# Nanobody substitutions against bacterial thiamine-phosphate synthase 1

Target, thiamine-phosphate synthase 1: MNLTIYLITDDKYFKDRDLFNTIEQALQGGVTAVQYRFENKTTRQMYEELVKLRELTRKYNADLVVNDRVDLALAVEADGVHIGKDDLPPEVVRKIVGDKMYIGYTANSLEEVKRAQELPVDYIGFGSIYHTSTKENYKLVGVEALKEAVKISQKPIVCIGGIMPYRVPEVVRAGCRNIAVSSGILGFADVKKAAESIKRAYQETLRMLMLMGKV

Starting nanobody, numbered sequentially along the chain: EVQLVESGGGLVKPGGSLRLSCAASGFTFSNYDMAWFRQAPGKEREFVSAILSAGLTYYADSVKGRFTISRDNAKNSLYLQMNSLRAEDTAVYYCAAVNINRPVTRDQDSFEYWGQGTLVTVSS

Predicted starting complex, target first:
């Protein structure tokens, strides 16, 4: 499981762009994992795209995660599946997938992070950290809550929501090591360069923390 | 039960090489940053090298260019290749682990789990 630079797809960024070429540019730029998340596609379309995406992500040694659809995740041998509060319960998903893939779970409060410690999930997506136009009914948790979520969690935290290249240092300094990005990569014309900017900001911030953390 | 078990220590002449290994169990290895520390006789334990879960590496100035840290997540193993060994490298070498949700530092107090150590002696 490597979610360091975790690309999340969204329908609105692929209206005028080829899915596979765009994701390949992101992978070339340093994306380590791709979550396949679309709301306006048939199951057949999603399966056909996921078969190709599985091959593409393997070419770059990147993880493939499927949003919501446990059946599609199994069908393409995804590395993981991501679920939220309105999806199948985590215990049911774990029963279905066994140990074949990891399970991500969405938390939108510190209380949900605490409860998720006892769930059979492998990582916790925590957000929204910043304001985002991607989702109308989102809860803003902010960077101070992120610091506390990282501190209290025994499971990896994935920070999500409104993360742009210039915001990466703040979330890394807060202790988050897995950065989920949608518009902060896909919202740019040069997707490879945007992904490189996220990677550079991440690596530079960690390097400085290691130097400053010296006794 | 978390376990870190070091191996590969021994006696070597100055200028020689050794490869240390650390076998990890009882946790999801890819969720942890890994490090090597060492303690020479009569000295405090000191940072040698770290490798983050994402593969970024850091070295103490005294070993940079001579030592190479690596990890194999499929084998739950951490390695330290030690080349151009010197008498001052004589120490007990410790494997250490910390969850990626914790602040990463060079301070030994930042690490949650420790191995028992393996002795490296560099001597004529």
């Amino acid at each position: 499981m490597n979610l360091t630079i975790y690309l999340i797809t969204d329908d609105k960024y692929f209206k005028d762009r080829d899915l596979f070429n765009t994701i390949e540019q992101a992978l070339q730029g340093g994306v380590t994992a791709v979550q396949y998340r679309f709301e306006n596609k048939t199951t057949r379309q999603m399966y056909e795209e996921l078969v190709k995406l599985r091959e593409l992500t393997r070419k770059y040694n990147a993880d493939l995660v499927v949003n919501d659809r446990v059946d599609l995740a199994l069908a393409v041998e995804a590395d993981g599946v991501h679920i939220g509060k309105d999806d199948l319960p985590p215990e049911v998903v774990r029963k279905i997938v066994g140990d074949k893939m990891y399970i991500g779970y969405t938390a939108n409060s510190l209380e949900e992070v605490k409860r998720a410690q006892e769930l059979p999930v492998d990582y916790i997506g925590f957000g929204s950290i910043y304001h985002t136009s991607t989702k109308e009914n989102y809860k803003l948790v902010g960077v101070e809550a992120l610091k506390e979520a990282v501190k209290i969690s025994q499971k990896p935290i994935v920070c999500i929501g409104g993360i742009m290249p210039y915001r990466v240092p703040e979330v890394v300094r807060a202790g988050c090591r897995n950065i989920a990005v949608s518009s902060g990569i896909l919202g740019f014309a040069d997707v490879k360069k945007a992904a490189e900017s996220i990677k550079r900001a991440y690596q530079e911030t960690l390097r400085m923390l290691m130097l400053m953390g010296k006794v | 039960e978390v376990q870190l078990v070091e191996s590969g220590g021994g006696l070597v002449k100055p200028g020689g090489s050794l490869r240390l290994s650390c076998a990890a169990s009882g946790f999801t290895f890819s969720n942890y940053d890994m490090a090597w520390f060492r303690q020479a006789p009569g000295k405090e334990r000191e940072f040698v090298s770290a490798i983050l879960s994402a593969g970024l590496t850091y070295y103490a100035d005294s070993v940079k260019g001579r030592f190479t840290i690596s990890r194999d997540n499929a084998k739950n193993s951490l390695y330290l290749q030690m080349n151009s060994l010197r008498a001052e490298d004589t120490a007990v070498y410790y494997c250490a682990a910390v969850n990626i949700n914790r602040p990463v530092t060079r301070d030994q107090d930042s690490f949650e789990y420790w191995g028992q150590g393996t002795l490296v002696t560099v001597s004529s």

All structures and binding outcomes here were computed, and none was measured in an experiment.

## Trial 1: D33S, L52I, N99D, R106L

Together, D33S, L52I, N99D and R106L lowered predicted affinity. In the starting nanobody, Asp33 of CDR1 formed a salt bridge with target Arg177, and Asn99 of CDR3 hydrogen-bonded to the backbone of target Gln154. Losing the charge pair may have hurt, but the variant had no reliable pose, and no substitution could be blamed individually.

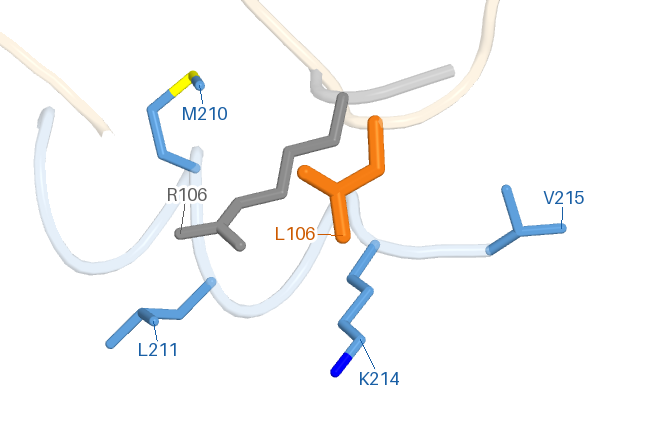
R106L laid onto the earlier pose, with the old side chain gray, the new one orange, and target residues including Met210, Leu211 and Lys214 blue. The close-ups each come from a single predicted structure, whose polar contacts are dashed; the description keeps to bonds found in a majority of the models.

## Trial 2: D33E, L56E, N99F, I100L

With D33E, L56E, N99F and I100L, the nanobody ranked about level with the starting design, which remained the current lead. Its Leu56 had rested against target Gln203, and its Ile100 against target Pro156 and Arg177. D33E preserved a negative charge and I100L a hydrophobic side chain, perhaps limiting disruption, though the new contacts could not be modelled confidently.

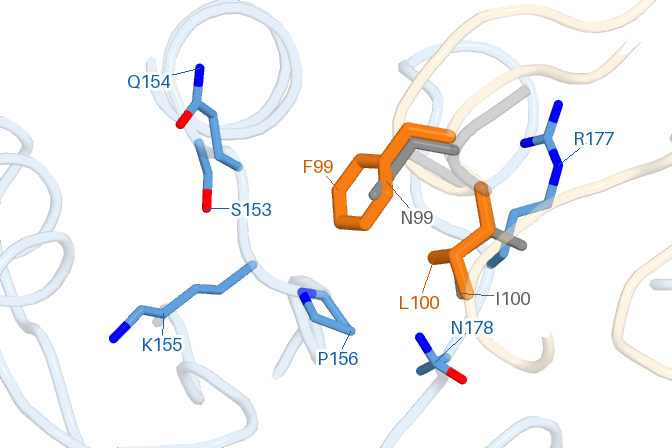
I100L and N99F near target Gln154, Pro156 and Arg177.

## Trial 3: A54H, I100T, R102Q, R106L

The combination of A54H, I100T, R102Q and R106L was less likely to bind, by the model. It made binder position 100 more polar and removed positive charge from CDR3, where Arg102 had hydrogen-bonded to the target backbone at Val150 and Ser153. Without a dependable pose, the cause stayed unresolved.

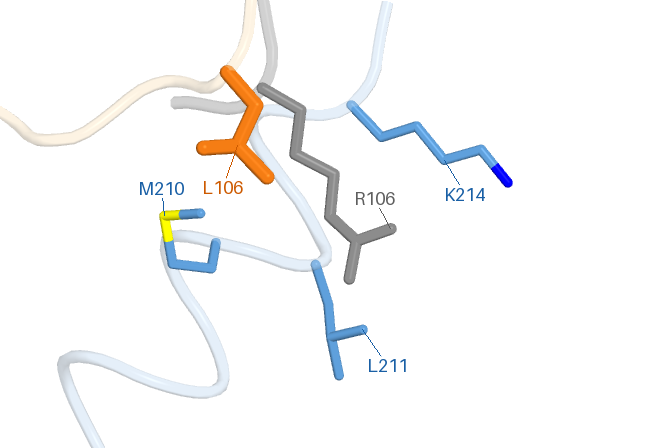
R106L laid onto the earlier pose beside target Met210, Leu211 and Lys214.

## Trial 4: V104P

Predicted affinity rose with V104P in CDR3, and this variant became the current lead. Valine had contacted target Met210, while proline also reached Arg177, Leu206 and Leu209. Binder Leu52 and Leu56 settled against target Leu206 too, and binder Arg102 gained a backbone hydrogen bond to target Arg177.

Fuller packing on the hydrophobic face of the target helix may have outweighed the hydrogen bonds that binder Asn99 and Asn101 lost to the target backbone.

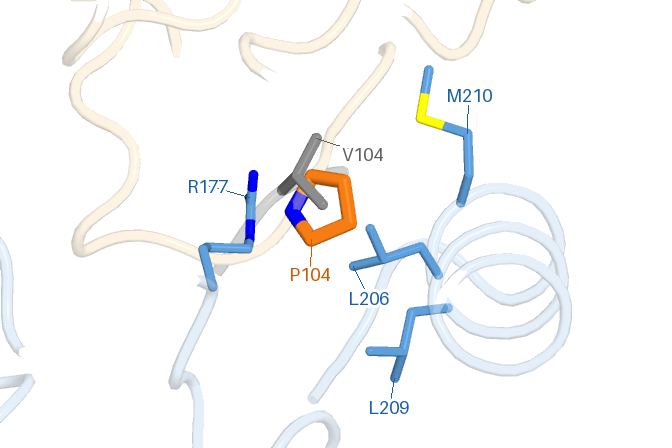
V104P among target Arg177, Leu206, Leu209 and Met210.

## Trial 5: N31D

N31D, in CDR1, ranked lower than the current lead. Asparagine had lain against target Pro156, whereas aspartate found no lasting partner. The pose shifted, and binder Ala54 lost contact with target Thr4. Since the side chains are similar in size, a charge beside the nonpolar proline ring was a plausible cause.

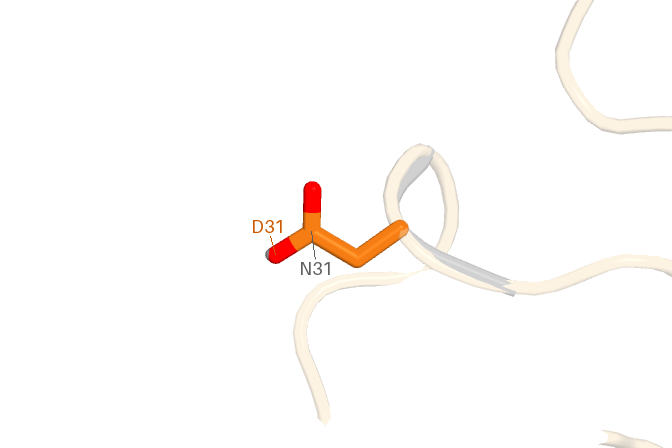
N31D, with the old binder laid onto the new pose and no target residue close enough to draw.

## Trial 6: P103V

P103V left predicted affinity essentially unchanged and was not kept. This CDR3 proline had only grazed target Arg177, while valine packed against target Leu209. Binder Asn101 also recovered hydrogen bonds to the backbone of target Lys155 and Ile157, although binder Ala54 left target Thr4. The added contacts brought no clear net benefit.

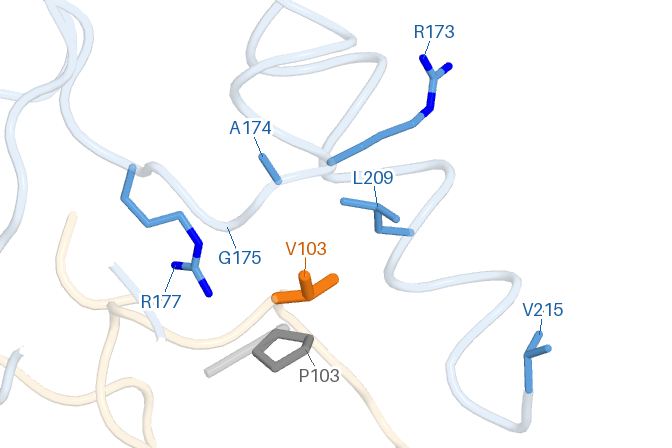
P103V near target Gly175, Arg177 and Leu209.

## Trial 7: N99H

N99H made the nanobody more likely to bind, by the model, and was carried forward. In the previous lead, this CDR3 asparagine had scarcely reached target Gln154. Histidine both hydrogen-bonded to that residue's backbone and packed against it, suggesting that the larger polar ring bridged the gap to the target loop better.

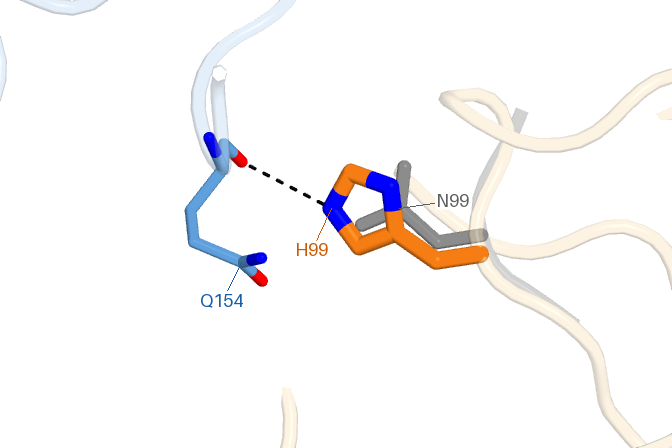
N99H beside target Gln154.

## Trial 8: Y58W, I100Q, R102Y, P103F

Predicted affinity fell sharply with Y58W, I100Q, R102Y and P103F. Binder Tyr58 had leaned on target Arg207 and Met210, while binder positions 100, 102 and 103 all lay near target Arg177. New aromatic bulk may have crowded these sites, but no trustworthy pose emerged to show it.

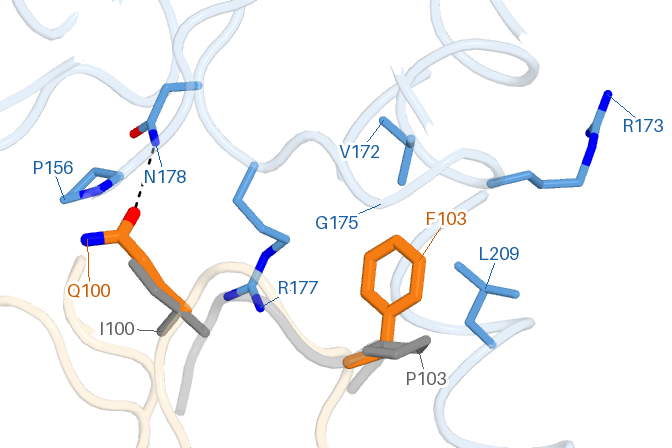
P103F and I100Q near target Pro156, Gly175, Arg177 and Leu209.

## Trial 9: N31I, Y58W, N101W, P103D

The variant carrying N31I, Y58W, N101W and P103D ranked far lower than the current lead. Binder Asn101 had contacted target Val150 and hydrogen-bonded to the backbone of target Ser153, an arrangement that a bulky tryptophan would probably struggle to copy. The variant could not be placed confidently, however, and the other substitutions may have contributed.

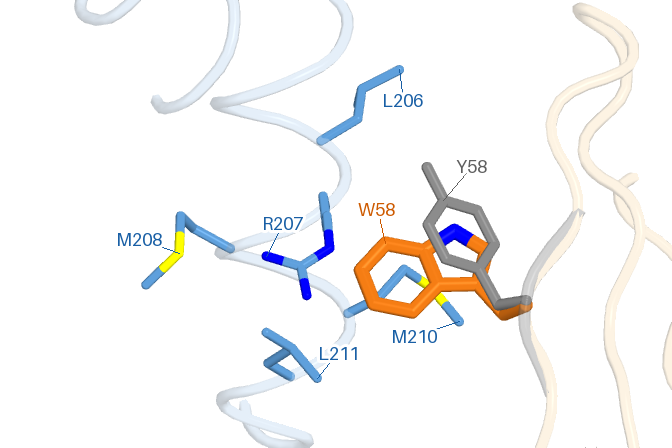
Y58W laid onto the earlier pose beside target Leu206, Arg207 and Met210.

## Trial 10: P103V, T105S, S110A, F111W

Combining P103V, T105S, S110A and F111W in CDR3 raised predicted affinity, and all were adopted. Binder Val103 again met target Leu209, and Ser105 brushed target Met210, Gly213 and Lys214. Binder Asn101 regained hydrogen bonds to the target backbone at Lys155 and Ile157, and binder Arg106 added one at target Met210.

Binder positions 110 and 111 had no stable target contact before or after. P103V alone had been neutral in an earlier lead, so the gain probably involved its companions or the presence of His99.

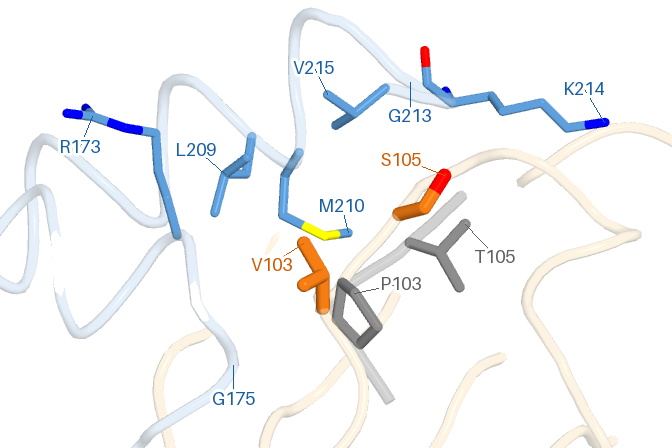
P103V and T105S near target Leu209, Met210, Gly213 and Lys214.

## Trial 11: S105M

With S105M, predicted affinity was lower. Methionine pressed against target Gly213 and Lys214, which the CDR3 serine had only skimmed. Meanwhile, binder Leu52 and Pro104 lost target Leu206, and Pro104 also lost target Leu209. The longer side chain seemed to gain loop contacts at the expense of helix packing.

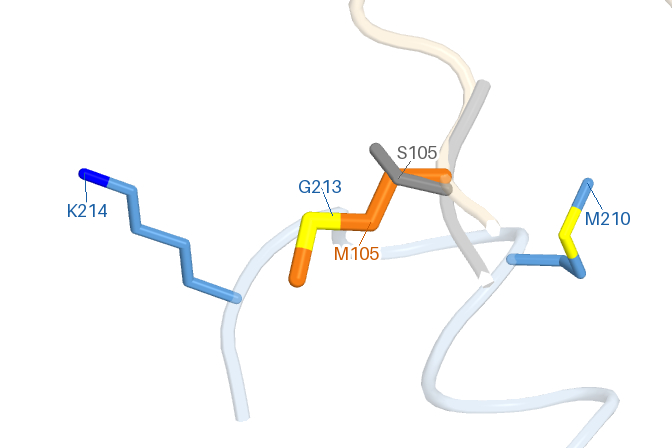
S105M beside target Met210, Gly213 and Lys214.

## Trial 12: A54Y, N101V

A54Y and N101V made binding far less likely, by the model. Binder Ala54 had sat against target Thr4, and Asn101 had hydrogen-bonded to the backbone of target Ser153, Lys155 and Ile157. Valine's side chain cannot form such bonds, and tyrosine needs much more room than alanine. Either could have mattered, and the new pose was too uncertain to tell.

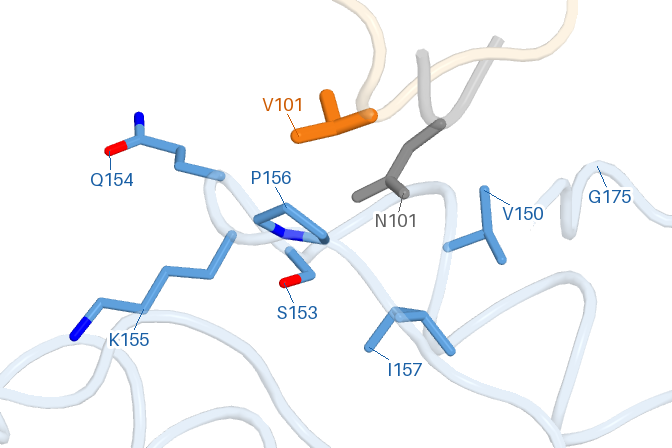
N101V among target Val150, Ser153, Lys155, Pro156 and Ile157.

## Trial 13: Y58N

Y58N, in CDR2, sent predicted affinity down steeply. Like tyrosine, asparagine contacted target Met210, and binder Leu56 even gained target Leu206. But binder Pro104 parted from target Arg177 and Leu209, and binder Arg106 lost its hydrogen bond to target Met210. The aromatic ring may have helped seat CDR3 against the helix in a way that a small amide could not.

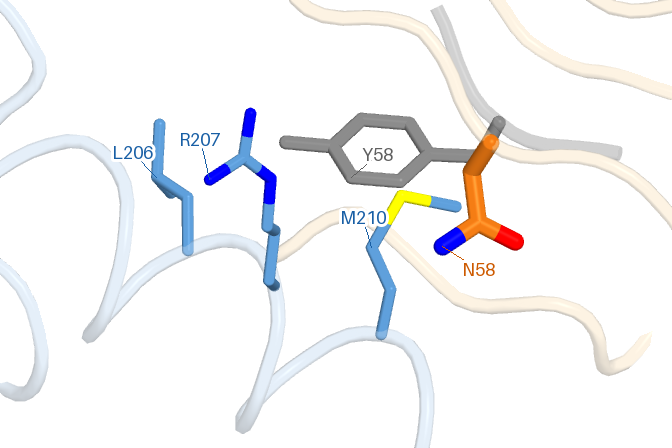
Y58N beside target Leu206, Arg207 and Met210.

## Trial 14: V103I

V103I ranked about the same as the current lead and was set aside. Isoleucine kept valine's contact with target Leu209 and added Gly175, while binder Arg106 reached target Leu211. Binder Leu52 and Pro104 gave up some helix packing, so gains and losses may have cancelled.

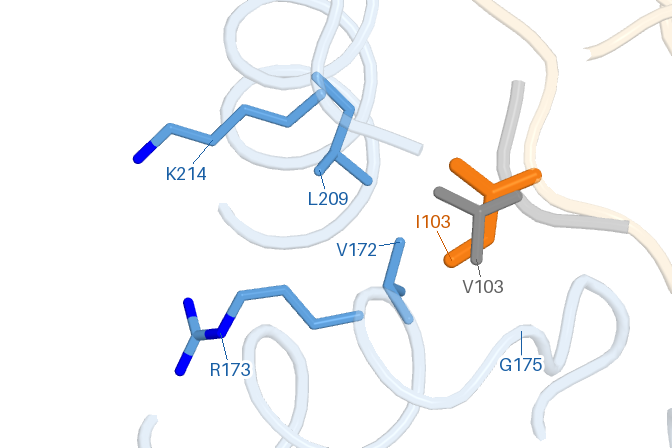
V103I near target Arg173, Gly175 and Leu209.

## Trial 15: L52F, L56T, I100F, D107A

Predicted affinity was much lower after L52F, L56T, I100F and D107A. The original binder residues had contacted target Leu206, Gln203, Pro156 and Lys214, respectively. The phenylalanines may have been too large, and D107A removed a negative charge near a lysine, but no reliable structure was available to separate these possibilities.

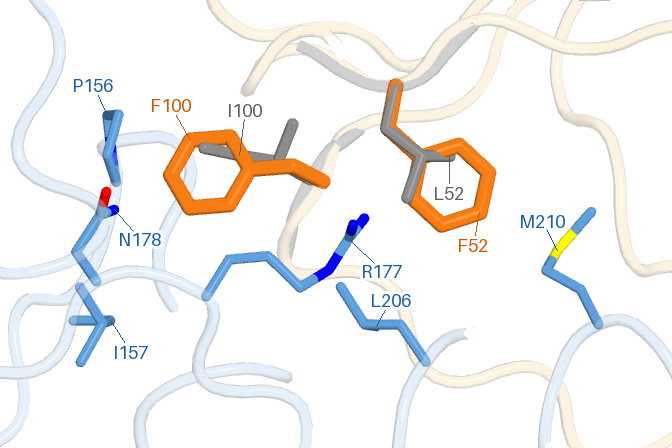
I100F and L52F laid onto the earlier pose near target Pro156, Arg177 and Leu206.

## Trial 16: N31D, Y58I, P104T, D109F

N31D, Y58I, P104T and D109F together ranked far lower. The set repeated the unfavorable N31D, removed the binder's aromatic ring beside target Met210, and put a polar group where Pro104 had met the helix. Binder Asp109 had no persistent target partner. The pose was uncertain, as was each substitution's share of the loss.

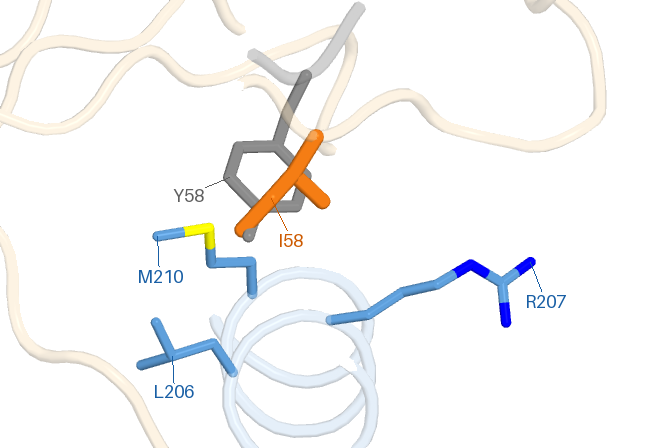
Y58I beside target Leu206, Arg207 and Met210.

## Trial 17: V98L, P104V

Predicted affinity rose with V98L and P104V, and both CDR3 substitutions entered the current lead. Neither valine nor leucine at binder position 98 held a target contact. The restored Val104 kept target Arg177 and Met210 but lacked proline's contacts with Leu206 and Leu209, so the contacts did not explain the gain. Leu98 may have supported the loop internally, or proline's earlier advantage may have faded as its neighbors changed.

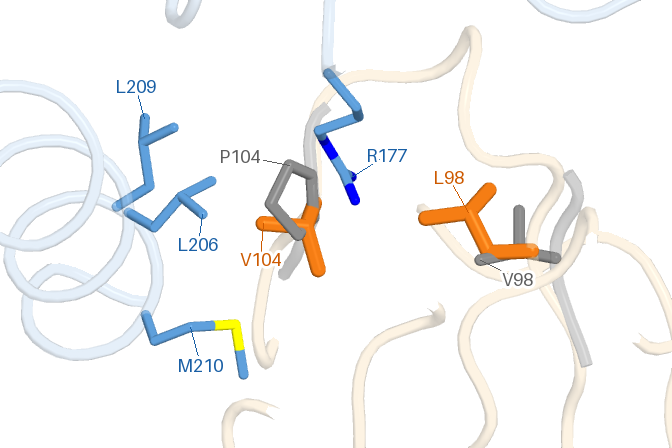
P104V and V98L with target Arg177, Leu206, Leu209 and Met210.

## Trial 18: V103I

On this background, V103I left predicted affinity about where it was, and valine stayed. Both side chains rested on target Leu209, suggesting that isoleucine's extra carbon had little to add.

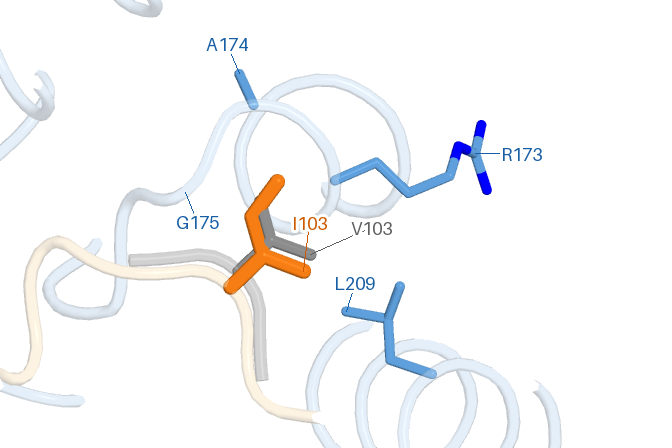
V103I near target Arg173, Gly175 and Leu209.

## The final design

The best design came from trial 17 and ranked far higher than the start, with a confidently predicted interface. It carried V98L, N99H, P103V, T105S, S110A and F111W, all in CDR3.

Final sequence: EVQLVESGGGLVKPGGSLRLSCAASGFTFSNYDMAWFRQAPGKEREFVSAILSAGLTYYADSVKGRFTISRDNAKNSLYLQMNSLRAEDTAVYYCAALHINRVVSRDQDAWEYWGQGTLVTVSS

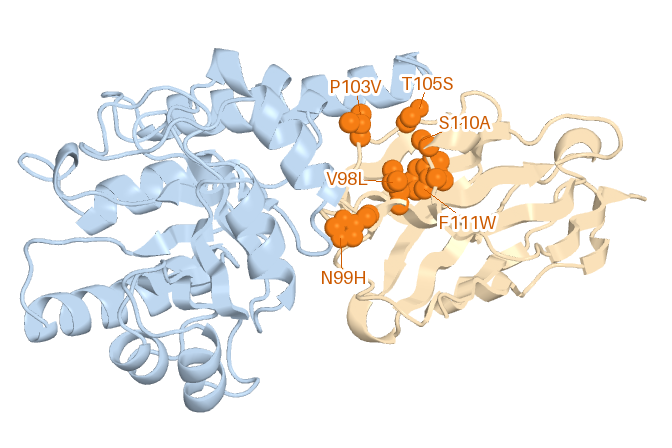
The whole final complex, with the target pale blue, the binder pale orange and side chains that differ from the start as orange spheres.

## What this target wants from a binder

Along target residues 150 to 157, the predictions favored hydrogen bonds to the backbone, supplied by binder His99, Asn101 and Arg102. Uncharged Asn31 and Ile100 of the binder covered target Pro156, and its acidic Asp33 paired with target Arg177.

Against target Leu206, Leu209 and Met210, they favored aromatic Tyr58 and modest hydrophobic binder residues: Leu52, valine or isoleucine at 103, and valine or proline at 104, depending on context. Small serine suited binder position 105 better than methionine.

The predictions argued against a negative charge at binder position 31 and a small polar residue at 58. More tentatively, since these substitutions came only in combinations, they disfavored replacing Asn101 or adding aromatic bulk at binder positions 100 to 103.